# Mutating a nanobody against a Thermodesulfobium MBL fold metallo-hydrolase

The target is a metallo-hydrolase of the metallo-β-lactamase (MBL) fold from Thermodesulfobium, and the chain used here may be a single domain of the protein. The binder is a nanobody (VHH) of 114 residues.

Target sequence: MEIKTFSVGIFAANCYIVEFDNKGVAIIDPGDEEDKISKELDGKNLKWILLTHGHADHIMGVNSLKNKYNPKVIASIKEKEIIENPELNLSKQFGFSYRVSADLYVQEGIINLDDYRVQILETPGHTPGSVIYIIENYMFTGDTLFKDSIGRTDLPGGDKISMKKTLEKLYKIETDYTVLPGHGPSTSLKYEQKNNPYFFLDL

Starting nanobody: QVQLQESGGGLVQAGGSLRLSCAASGSVTSNNPMGWYRQAPGKQREFVAISRIDRTLYAGSVKGRFTISRDNAKNTVYLQMNSLEPEDTAVYYCNVDMYTGDYWGQGTQVTVSA

Modelled complex:
């Protein structure tokens, strides 16, 4: 499994292109710049789009990629209202009316992308339907956990109490993962459990 | 800790020009979006323009009249406002997005007289 990272759009959202050994591809959070993404897909089979949450800077490449490659779009059932509503996904305030529909709505548990196991953690706080995807030793945290920080909870649908519970859940994970966040550099879960002040602060 | 210092507001006649500037201190880098919002009396704060590295985004109401630019070495963002209209009268706020939350300047008044 190979992963390429692109920082896309005005808000520098991280888009992850995951190529499996069978040449199937999943994209996590195609936020913008679909032309750049398409160049990386030459000769490859884009089968899935996985959304960590529904804010505009993580979803605004979905519809173009859907029209071009016809992948299955996957999102949390608890994020459906946000991805479908330009006011809630915050695209409207920047002059867009962008909306997305998922083809498969998921909840906490395990799904399979062909033979590849994807674990889904529900991690509310930044948005009500924020999720983390775990594939092999990689943890795609969206805007829940960053290096030395966390996602903000003050936007519509954000909630400090939910984020605190989410962080307690993440703190209890004993397996180390490479953390691939929605913004900023990669990190590891053990590093963040030890060093990230938000694991120890009252929110 | 981030501090934002705005300047350049004032009174101008319709059709005139003003240039706003905002210097950021602290841990801000060129990868943090910086820009301008405005709030007219009795209205909600609205987006004007944002810049990150070499990317820009404008509100439809100002596109073609306003130009945002950025000196990344000085962590300073500028807003060149041309062809000003009375509807542009507002307090203009500098903003930086640190992804954990926003930081805001104190605001600078722009008044466009008929």
């Amino acid at each position: 499994m190979e992963i390429k990272t692109f920082s896309v759009g005005i808000f520098a959202a991280n888009c992850y292109i995951v190529e499996f050994d069978n040449k199937g591809v999943a994209i996590i959070d195609p936020g913008d710049e679909e032309d750049k993404i398409s160049k990386e897909l030459d000769g490859k089979n884009l089968k899935w789009i996985l959304l960590t949450h529904g804010h505009a800077d993580h979803i605004m490449g979905v519809n173009s990629l859907k029209n071009k490659y016809n992948p299955k779009v996957i999102a949390s059932i608890k994020e459906k209202e946000i991805i479908e509503n330009p006011e809630l996904n915050l695209s409207k305030q920047f002059g867009f009316s962008y909306r997305v529909s998922a083809d498969l709505y998921v909840q906490e548990g395990i799904i399979n992308l062909d033979d590849y196991r994807v674990q889904i953690l529900e991690t509310p706080g930044h948005t009500p339907g924020s999720v983390i995807y775990i594939i092999e030793n990689y943890m795609f945290t969206g805007d829940t956990l960053f290096k030395d920080s966390i996602g903000r909870t003050d936007l519509p649908g954000g909630d400090k109490i939910s984020m605190k519970k989410t962080l307690e859940k993440l703190y209890k994970i004993e397996t180390d993962y490479t953390v691939l966040p929605g913004h900023g550099p990669s990190t590891s879960l053990k590093y963040e459990q030890k060093n990230n002040p938000y694991f120890f602060l009252d929110l | 800790q981030v501090q934002l210092q705005e300047s350049g507001g004032g009174l101008v006649q319709a059709g005139g020009s003003l240039r706003l500037s905002c210097a950021a201190s602290g841990s801000v880098t060129s990868n943090n979006p910086m820009g301008w919002y405005r709030q007219a009396p009795g209205k909600q704060r609205e987006f004007v323009a944002i810049s990150r590295i070499d990317r820009t985004l404008y509100a439809g109401s100002v596109k073609g009249r306003f130009t945002i630019s950025r000196d990344n070495a000085k962590n300073t963002v500028y807003l060149q406002m041309n062809s000003l209209e009375p509807e542009d009268t507002a307090v203009y706020y500098c903003n930086v997005d640190m992804y954990t939350g926003d930081y805001w300047g104190q605001g600078t008044q722009v008044t466009v007289s008929a």

Nothing here is measured; structures and outcomes alike are computed. Residues are numbered sequentially along each chain, not by an antibody scheme.

The site consists mostly of loops, with an exposed hydrophobic pair, target I10 and F11, in the middle of the starting interface. Binder P33 in CDR1 and I50 in CDR2 lie against this pair, while binder R52 hydrogen-bonds to the backbone of target G9 and I10. Binder F47 and L57 cover an aromatic patch formed by target F94 and F96, and Y99 in CDR3 reaches target F11 and H183. Salt bridges join binder R55 to target E33 and binder D102 to target R152. Each variant is made from the running best, initially the starting nanobody, and compared with it.

1. R55→M and L57→P both fall in CDR2. Binder R55 lies against target I10 and pairs with E33, while binder L57 rests on target F94 and F96. In this variant, predicted recognition of the target is about equal to that of the running best, and the mutations are not kept. The nanobody docks differently, however, with M55 against target I150, Y198 and L201, and P57 against target L201. Removing a salt bridge and a hydrophobic contact together may release the original arrangement, so the tie does not show that either is dispensable at the original site.

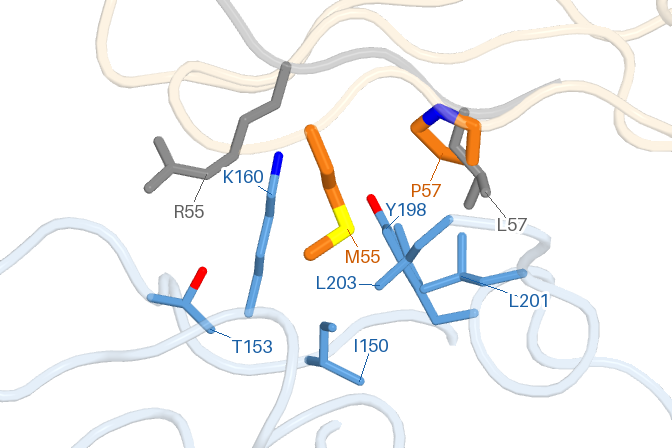
R55→M and L57→P near target I150, Y198 and L201, with the old binder laid onto the new pose and with old side chains in gray, new ones in orange and target residues in blue. Here and below, any dashes link polar atoms that lie close in one sampled model; some don't hold up in repeat predictions, and the text doesn't count them.

2. N31→G changes a CDR1 residue that only grazes target A12. With it, Y99→E replaces a ring that contacts target F11 and H183, in a residue that also hydrogen-bonds to the F11 backbone. For this variant, binding is predicted to deteriorate, and the starting design stays. No reliable placement on the target emerges. A carboxylate is probably a poor substitute for tyrosine against these rings, though the glycine could also loosen CDR1.

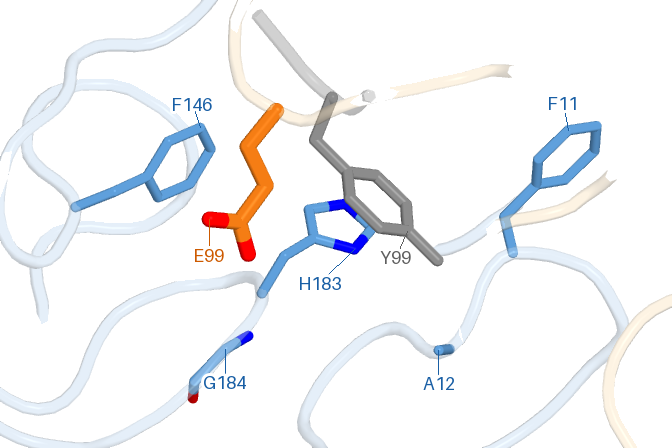
Y99→E, with the variant laid onto the earlier pose beside target F11, A12, F146, H183 and G184.

3. P33→W is a single mutation in CDR1, where the proline sits against target F11. Introduced into the binder, it gives a predicted affinity that is severely compromised, and it is dropped. The model no longer settles on a convincing complex. The likely reason is steric, as the space beside target F11 may be too small for an indole.

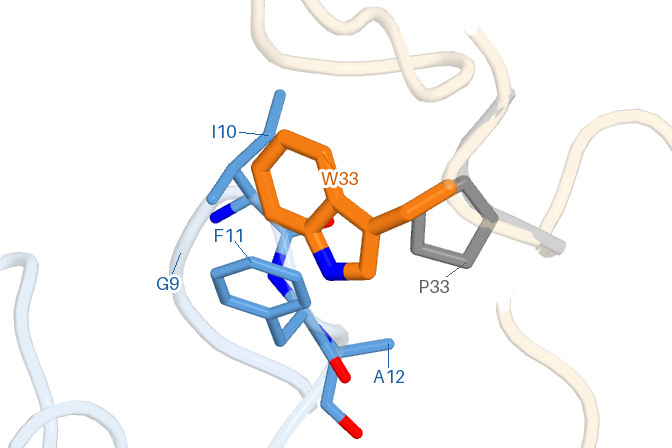
P33→W, with the variant superposed on the earlier pose next to target G9, I10, F11 and A12.

4. T56→I alters a CDR2 residue that has only marginal contact with target I10. The predicted change in binding is an increase, and this variant becomes the running best. The isoleucine itself still hardly reaches target I10, but contacts appear elsewhere: binder R55 meets target G9, binder D97 meets target F11, and binder Y99 meets target F146. The effect therefore looks indirect. Isoleucine keeps the β-branching of threonine without the hydroxyl, and may adjust how CDR2, and with it the whole nanobody, is seated.

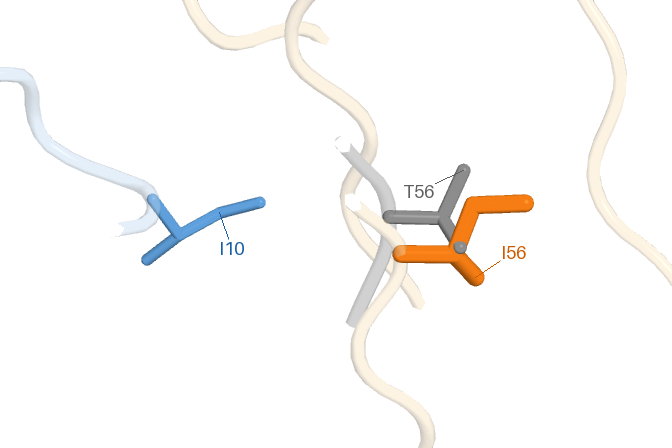
T56→I, shown with target I10.

5. N32→D and R55→L come together. Binder N32 has no persistent partner on the target, whereas binder R55 runs along target G9, I10 and E33 and forms the salt bridge with E33. In this variant, modelled recognition is far poorer than in the running best, so neither mutation is retained. The nanobody cannot be placed with confidence. Leucine cannot pair with a glutamate, which makes the lost bridge a plausible cause, but the new negative charge in CDR1 may contribute.

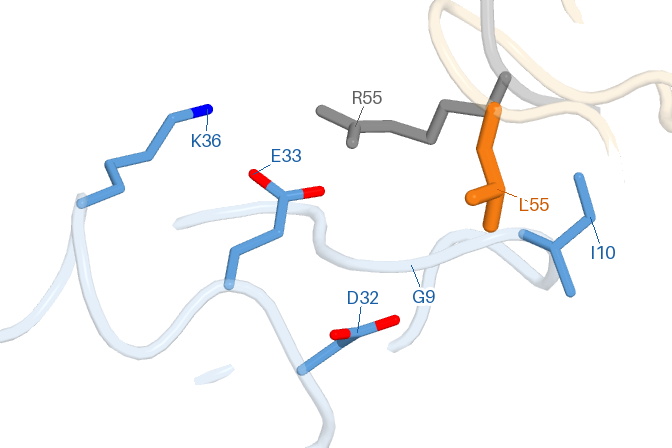
R55→L, with the variant laid onto the earlier pose near target G9, I10, D32, E33 and K36.

6. S51→N and L57→T both lie in CDR2, where the serine just brushes target I10 and the leucine covers target F94 and F96. For this variant, binding is expected to deteriorate sharply, and the running best stands. The nanobody adopts another pose, in which neither new residue holds a steady contact. Threonine is shorter and more polar than leucine and probably cannot cover the phenylalanines, although the larger residue at binder position 51 might also disturb the loop.

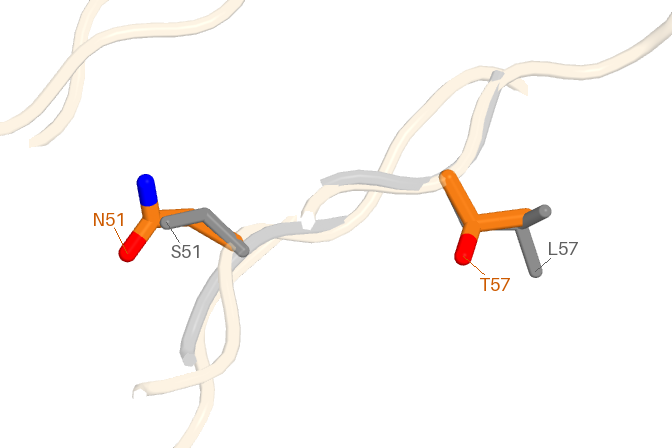
L57→T and S51→N, with the old binder laid onto the new pose and no target residue close enough to draw.

7. R55→K changes the binder residue that contacts target G9, I10 and E33, and M98→R changes a CDR3 residue with no regular target contact. Together they give a computed affinity that is improved, and both are carried forward. K55 still lies along target G9 and I10 and keeps the salt bridge to E33, while R98 finds no lasting partner. Lysine thus seems to supply what this spot needs, an aliphatic stem ending in a positive charge. The contacts do not explain the gain, and it cannot be assigned to either mutation.

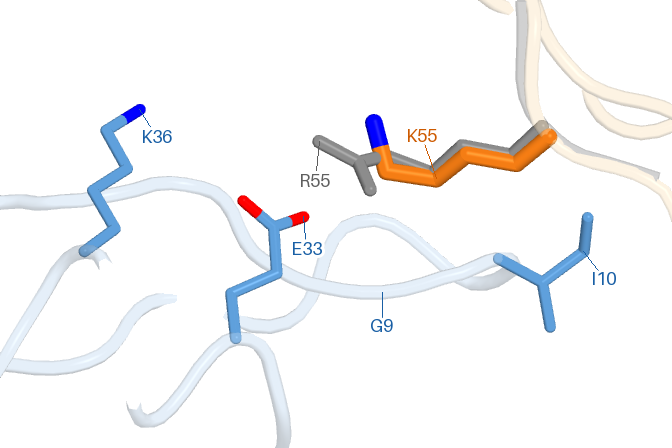
R55→K among target G9, I10, E33 and K36.

8. D97→L replaces a CDR3 aspartate that touches target F11. The predicted effect on binding is a decrease, and the variant is set aside. The leucine also touches target F11, but binder I50 loses its contact with that ring. A hydrophobic side chain would seem the natural neighbour for a phenylalanine, yet in this setting it may shift the packing at the expense of an existing contact.

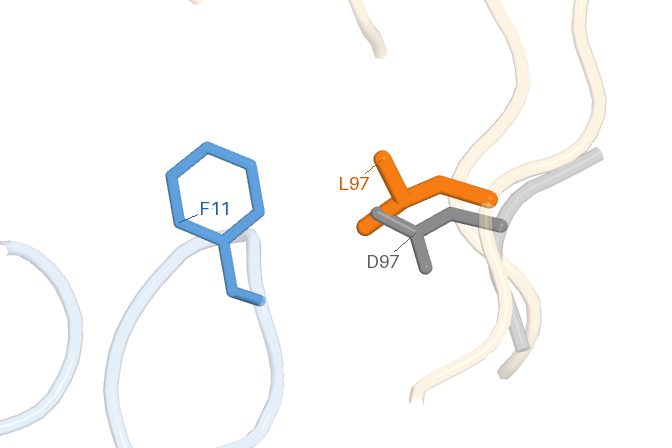
D97→L beside target F11.

9. K55→R restores arginine where the lysine meets target G9, I10 and E33, and T100→D replaces a CDR3 threonine that now rests against target F146. In this variant, predicted recognition is much poorer than in the running best, and both mutations are discarded. No trustworthy pose is obtained. Since arginine at position 55 was compatible with this site in earlier designs, suspicion falls mainly on the aspartate, which would put a charge against an aromatic ring. It is not tested alone, however.

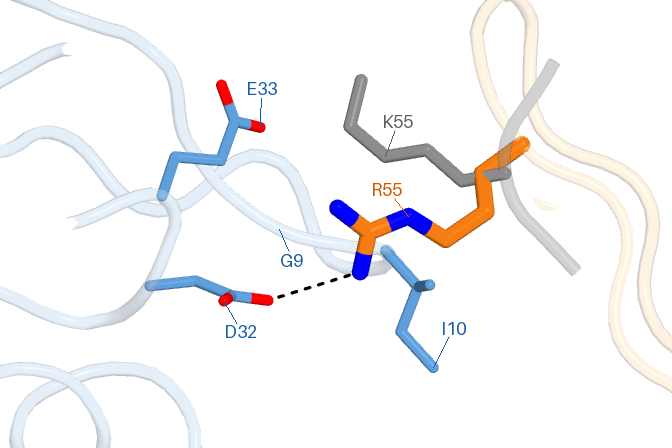
K55→R with target G9, I10, D32 and E33.

10. P33→I is combined with D97→L, changing two binder residues that both contact target F11. For this variant, binding is predicted to improve, and it becomes the running best with both mutations. I33 and L97 each lie against target F11, and binder I50 touches the ring as well. Because D97→L alone was unfavorable on the same background, P33→I is what makes the difference. Isoleucine probably fills the space beside the ring better than proline without the bulk of tryptophan. Whether it needs the leucine is not settled by this comparison.

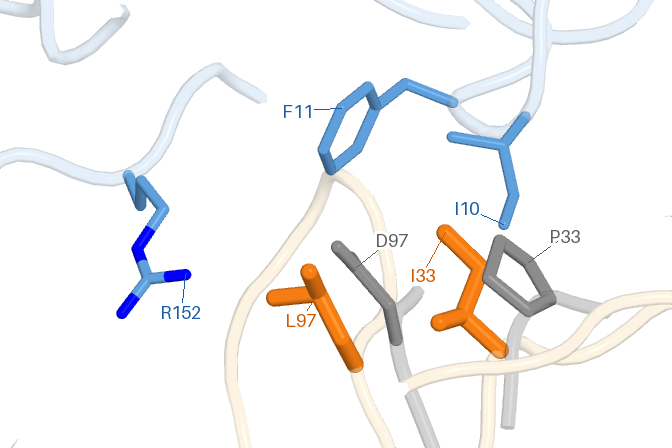
P33→I and D97→L with target I10, F11 and R152.

11. S30→A in CDR1 and D54→E in CDR2 change residues that make no sustained contact with the target. Introduced into the binder, they give a predicted affinity that is roughly conserved, and the running best is unchanged. Neither new side chain engages the target, as one might expect of conservative mutations outside the contact surface.

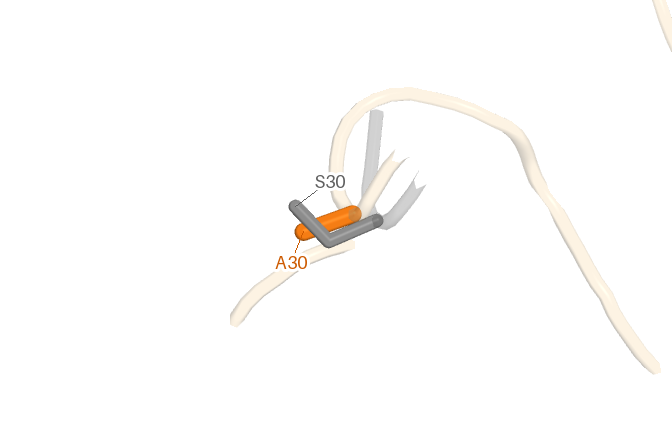
S30→A, with no target residue near enough to be drawn.

12. S30→A is now made alone, again replacing a serine that has no stable partner on the target. The computed change in binding is essentially nil, and the serine stays. The alanine is likewise out of contact, which suggests that the hydroxyl does little for either the interface or the shape of CDR1.

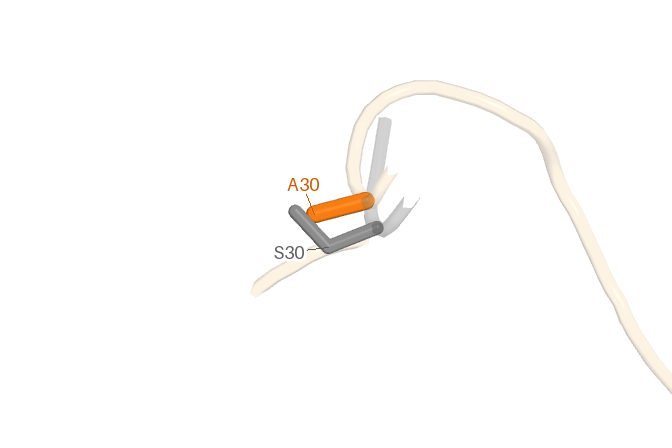
The S30→A position, with no target residue within drawing range.

13. L57→I changes the leucine on target F94 and F96, and Y99→E changes the tyrosine, which by now lies against target F146, H183 and G184. In this variant, modelled recognition is far poorer than in the running best, and it is not kept. I57 touches target I10 and F96 but misses F94. E99 stays against target F146 and H183 and makes a backbone-to-backbone hydrogen bond with R152, but leaves G184. Both mutations could be costly, since branching nearer the backbone changes the fit to the aromatic patch and glutamate lacks the broad face of tyrosine.

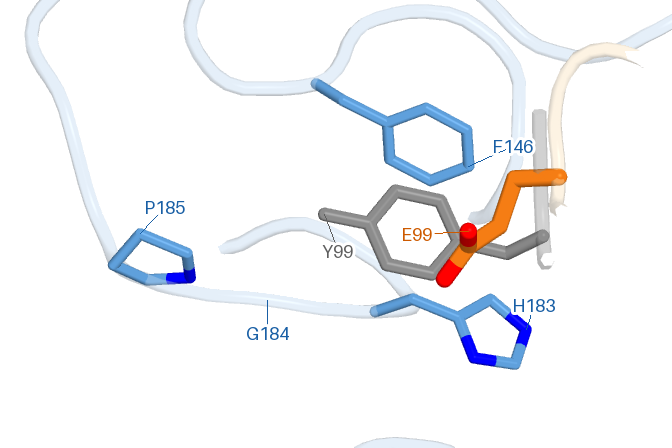
Y99→E beside target F146, H183, G184 and P185.

14. D54→E, on its own, lengthens a CDR2 aspartate that has no consistent target contact. For this variant, binding is predicted to persist about unchanged, and the aspartate is retained. The glutamate gains no partner either. Together with variants 11 and 12, this indicates that S30→A and D54→E are each neutral, and were not cancelling one another.

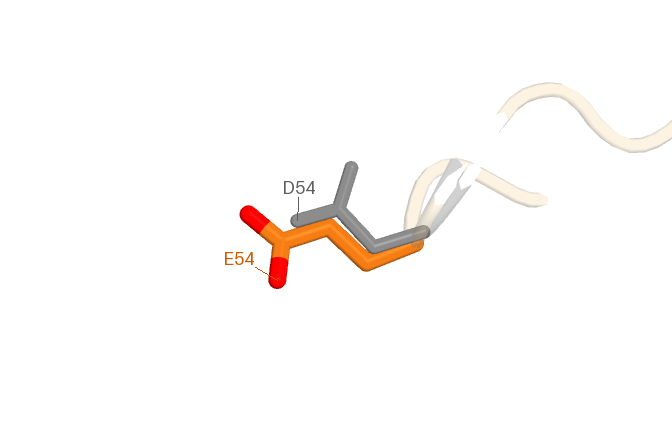
D54→E, with no target residue close enough to appear.

15. L57→V shortens the binder side chain that spans target F94 and F96. It gives an expected affinity that is compromised, so the leucine remains. The valine contacts target I10 and reaches neither phenylalanine. Here position 57 is isolated, and the result suggests that hydrophobicity is not enough: the side chain also needs the length and shape to reach the rings. That fits the contacts lost with threonine and isoleucine.

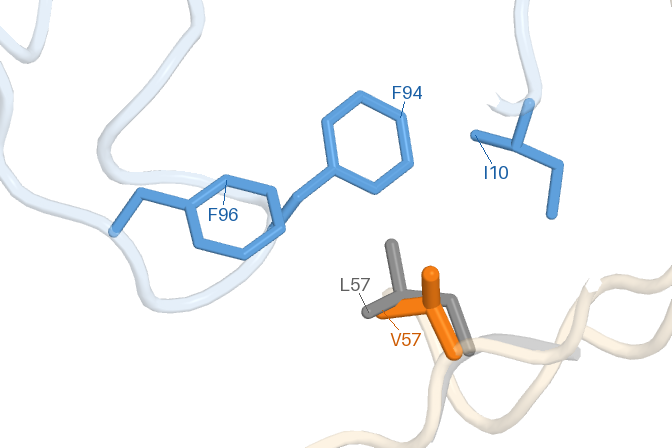
L57→V with target I10, F94 and F96.

16. R52→K replaces the arginine that hydrogen-bonds to the backbone of target G9 and I10, and L97→I replaces a leucine lying on target F11. The predicted change in binding is a large decrease, and neither mutation is adopted. K52 only skims target I10 and A12, without the hydrogen bonds, and I97 has no steady contact. Binder K55 also comes away from target G9, and binder Y99 from target G184. A guanidinium group can span neighbouring backbone carbonyls more readily than a single amine, so R52→K is the likelier cause, though L97→I may share the blame.

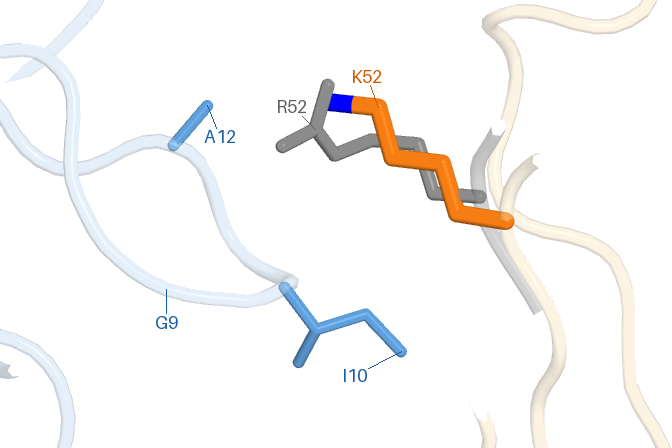
R52→K near target G9, I10 and A12.

17. I33→L changes the isoleucine against target F11, and G101→Y adds a ring where the CDR3 glycine lightly touches target R152. In this variant, computed recognition is poorer than in the running best, which stays in place. L33 contacts target I10 and F11, while Y101 finds no stable partner. Binder Y99 gains a main-chain hydrogen bond with target R152 but loses G184, and binder T100 hydrogen-bonds to target S149 and the backbone of I150. CDR3 appears to have shifted, and its new hydrogen bonds may not repay the altered packing. Either mutation could be responsible.

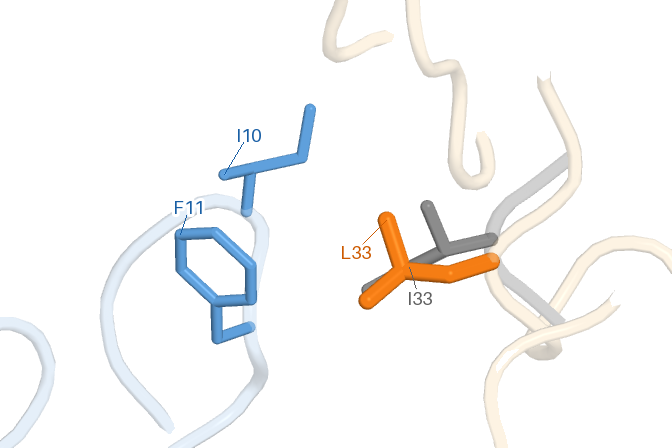
I33→L beside target I10 and F11.

18. I53→L changes a CDR2 residue without a persistent target contact, and L97→A trims the leucine on target F11. For this variant, predicted binding remains about the same, and the running best is kept. Neither L53 nor A97 holds a contact with the target. Unless the mutation at position 53 compensates, the contact between binder L97 and target F11 seems to be worth little, which also strengthens the case against R52→K in variant 16.

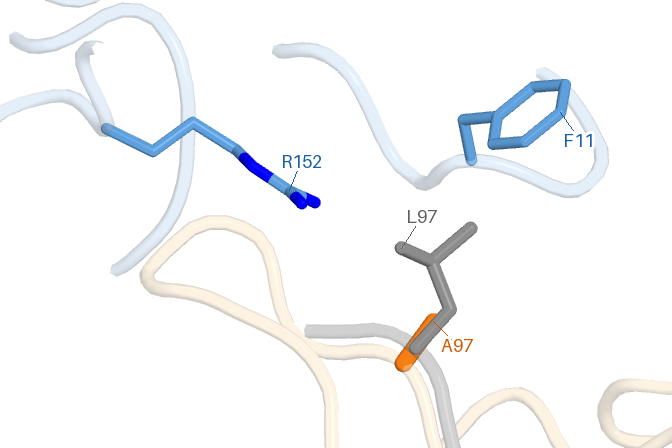
L97→A with target F11 and R152.

The best design overall is variant 10, which carries P33→I, R55→K, T56→I, D97→L and M98→R. It is predicted to bind far better than the starting nanobody, and its interface is modelled with confidence.

Final nanobody: QVQLQESGGGLVQAGGSLRLSCAASGSVTSNNIMGWYRQAPGKQREFVAISRIDKILYAGSVKGRFTISRDNAKNTVYLQMNSLEPEDTAVYYCNVLRYTGDYWGQGTQVTVSA

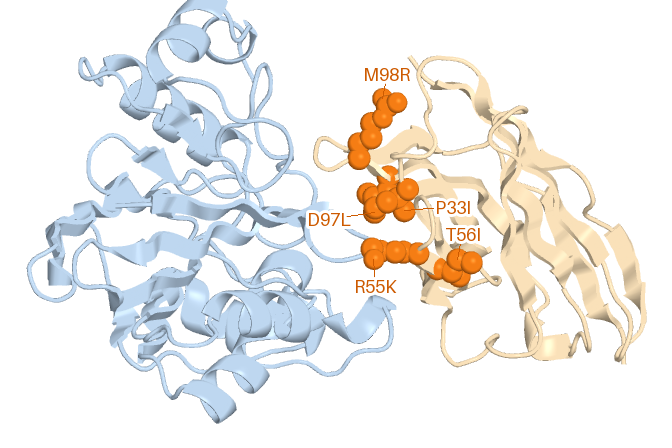
The whole final complex, with the target in pale blue, the binder in pale orange and the side chains that differ from the start as orange spheres.

The predictions favor a binder that holds the target loop from G9 to F11 by both its side chains and its backbone. That means a medium-sized aliphatic residue at binder position 33, isoleucine in the best design, with I50 alongside and arginine at 52 for the backbone hydrogen bonds. At this site, binder position 55 is best served by a positive side chain that reaches target E33. Isoleucine at 56 helps, apparently indirectly, whereas leucine at 97 depends on its neighbours and seems dispensable.

Around that core, the favored design places binder F47 and L57 on the target F94 and F96 patch, binder Y99 against target F146, H183 and G184, binder T100 on target F146, and binder D102 opposite target R152. The predictions argue directly against tryptophan at binder position 33 and valine at 57. With less certainty, because the mutations came in pairs, they also disfavor other β-branched residues at 57, lysine at 52, leucine at 55 and acidic residues at 99 or 100. Conservative mutations at binder positions 30 and 54, and probably 53, are expected to change little.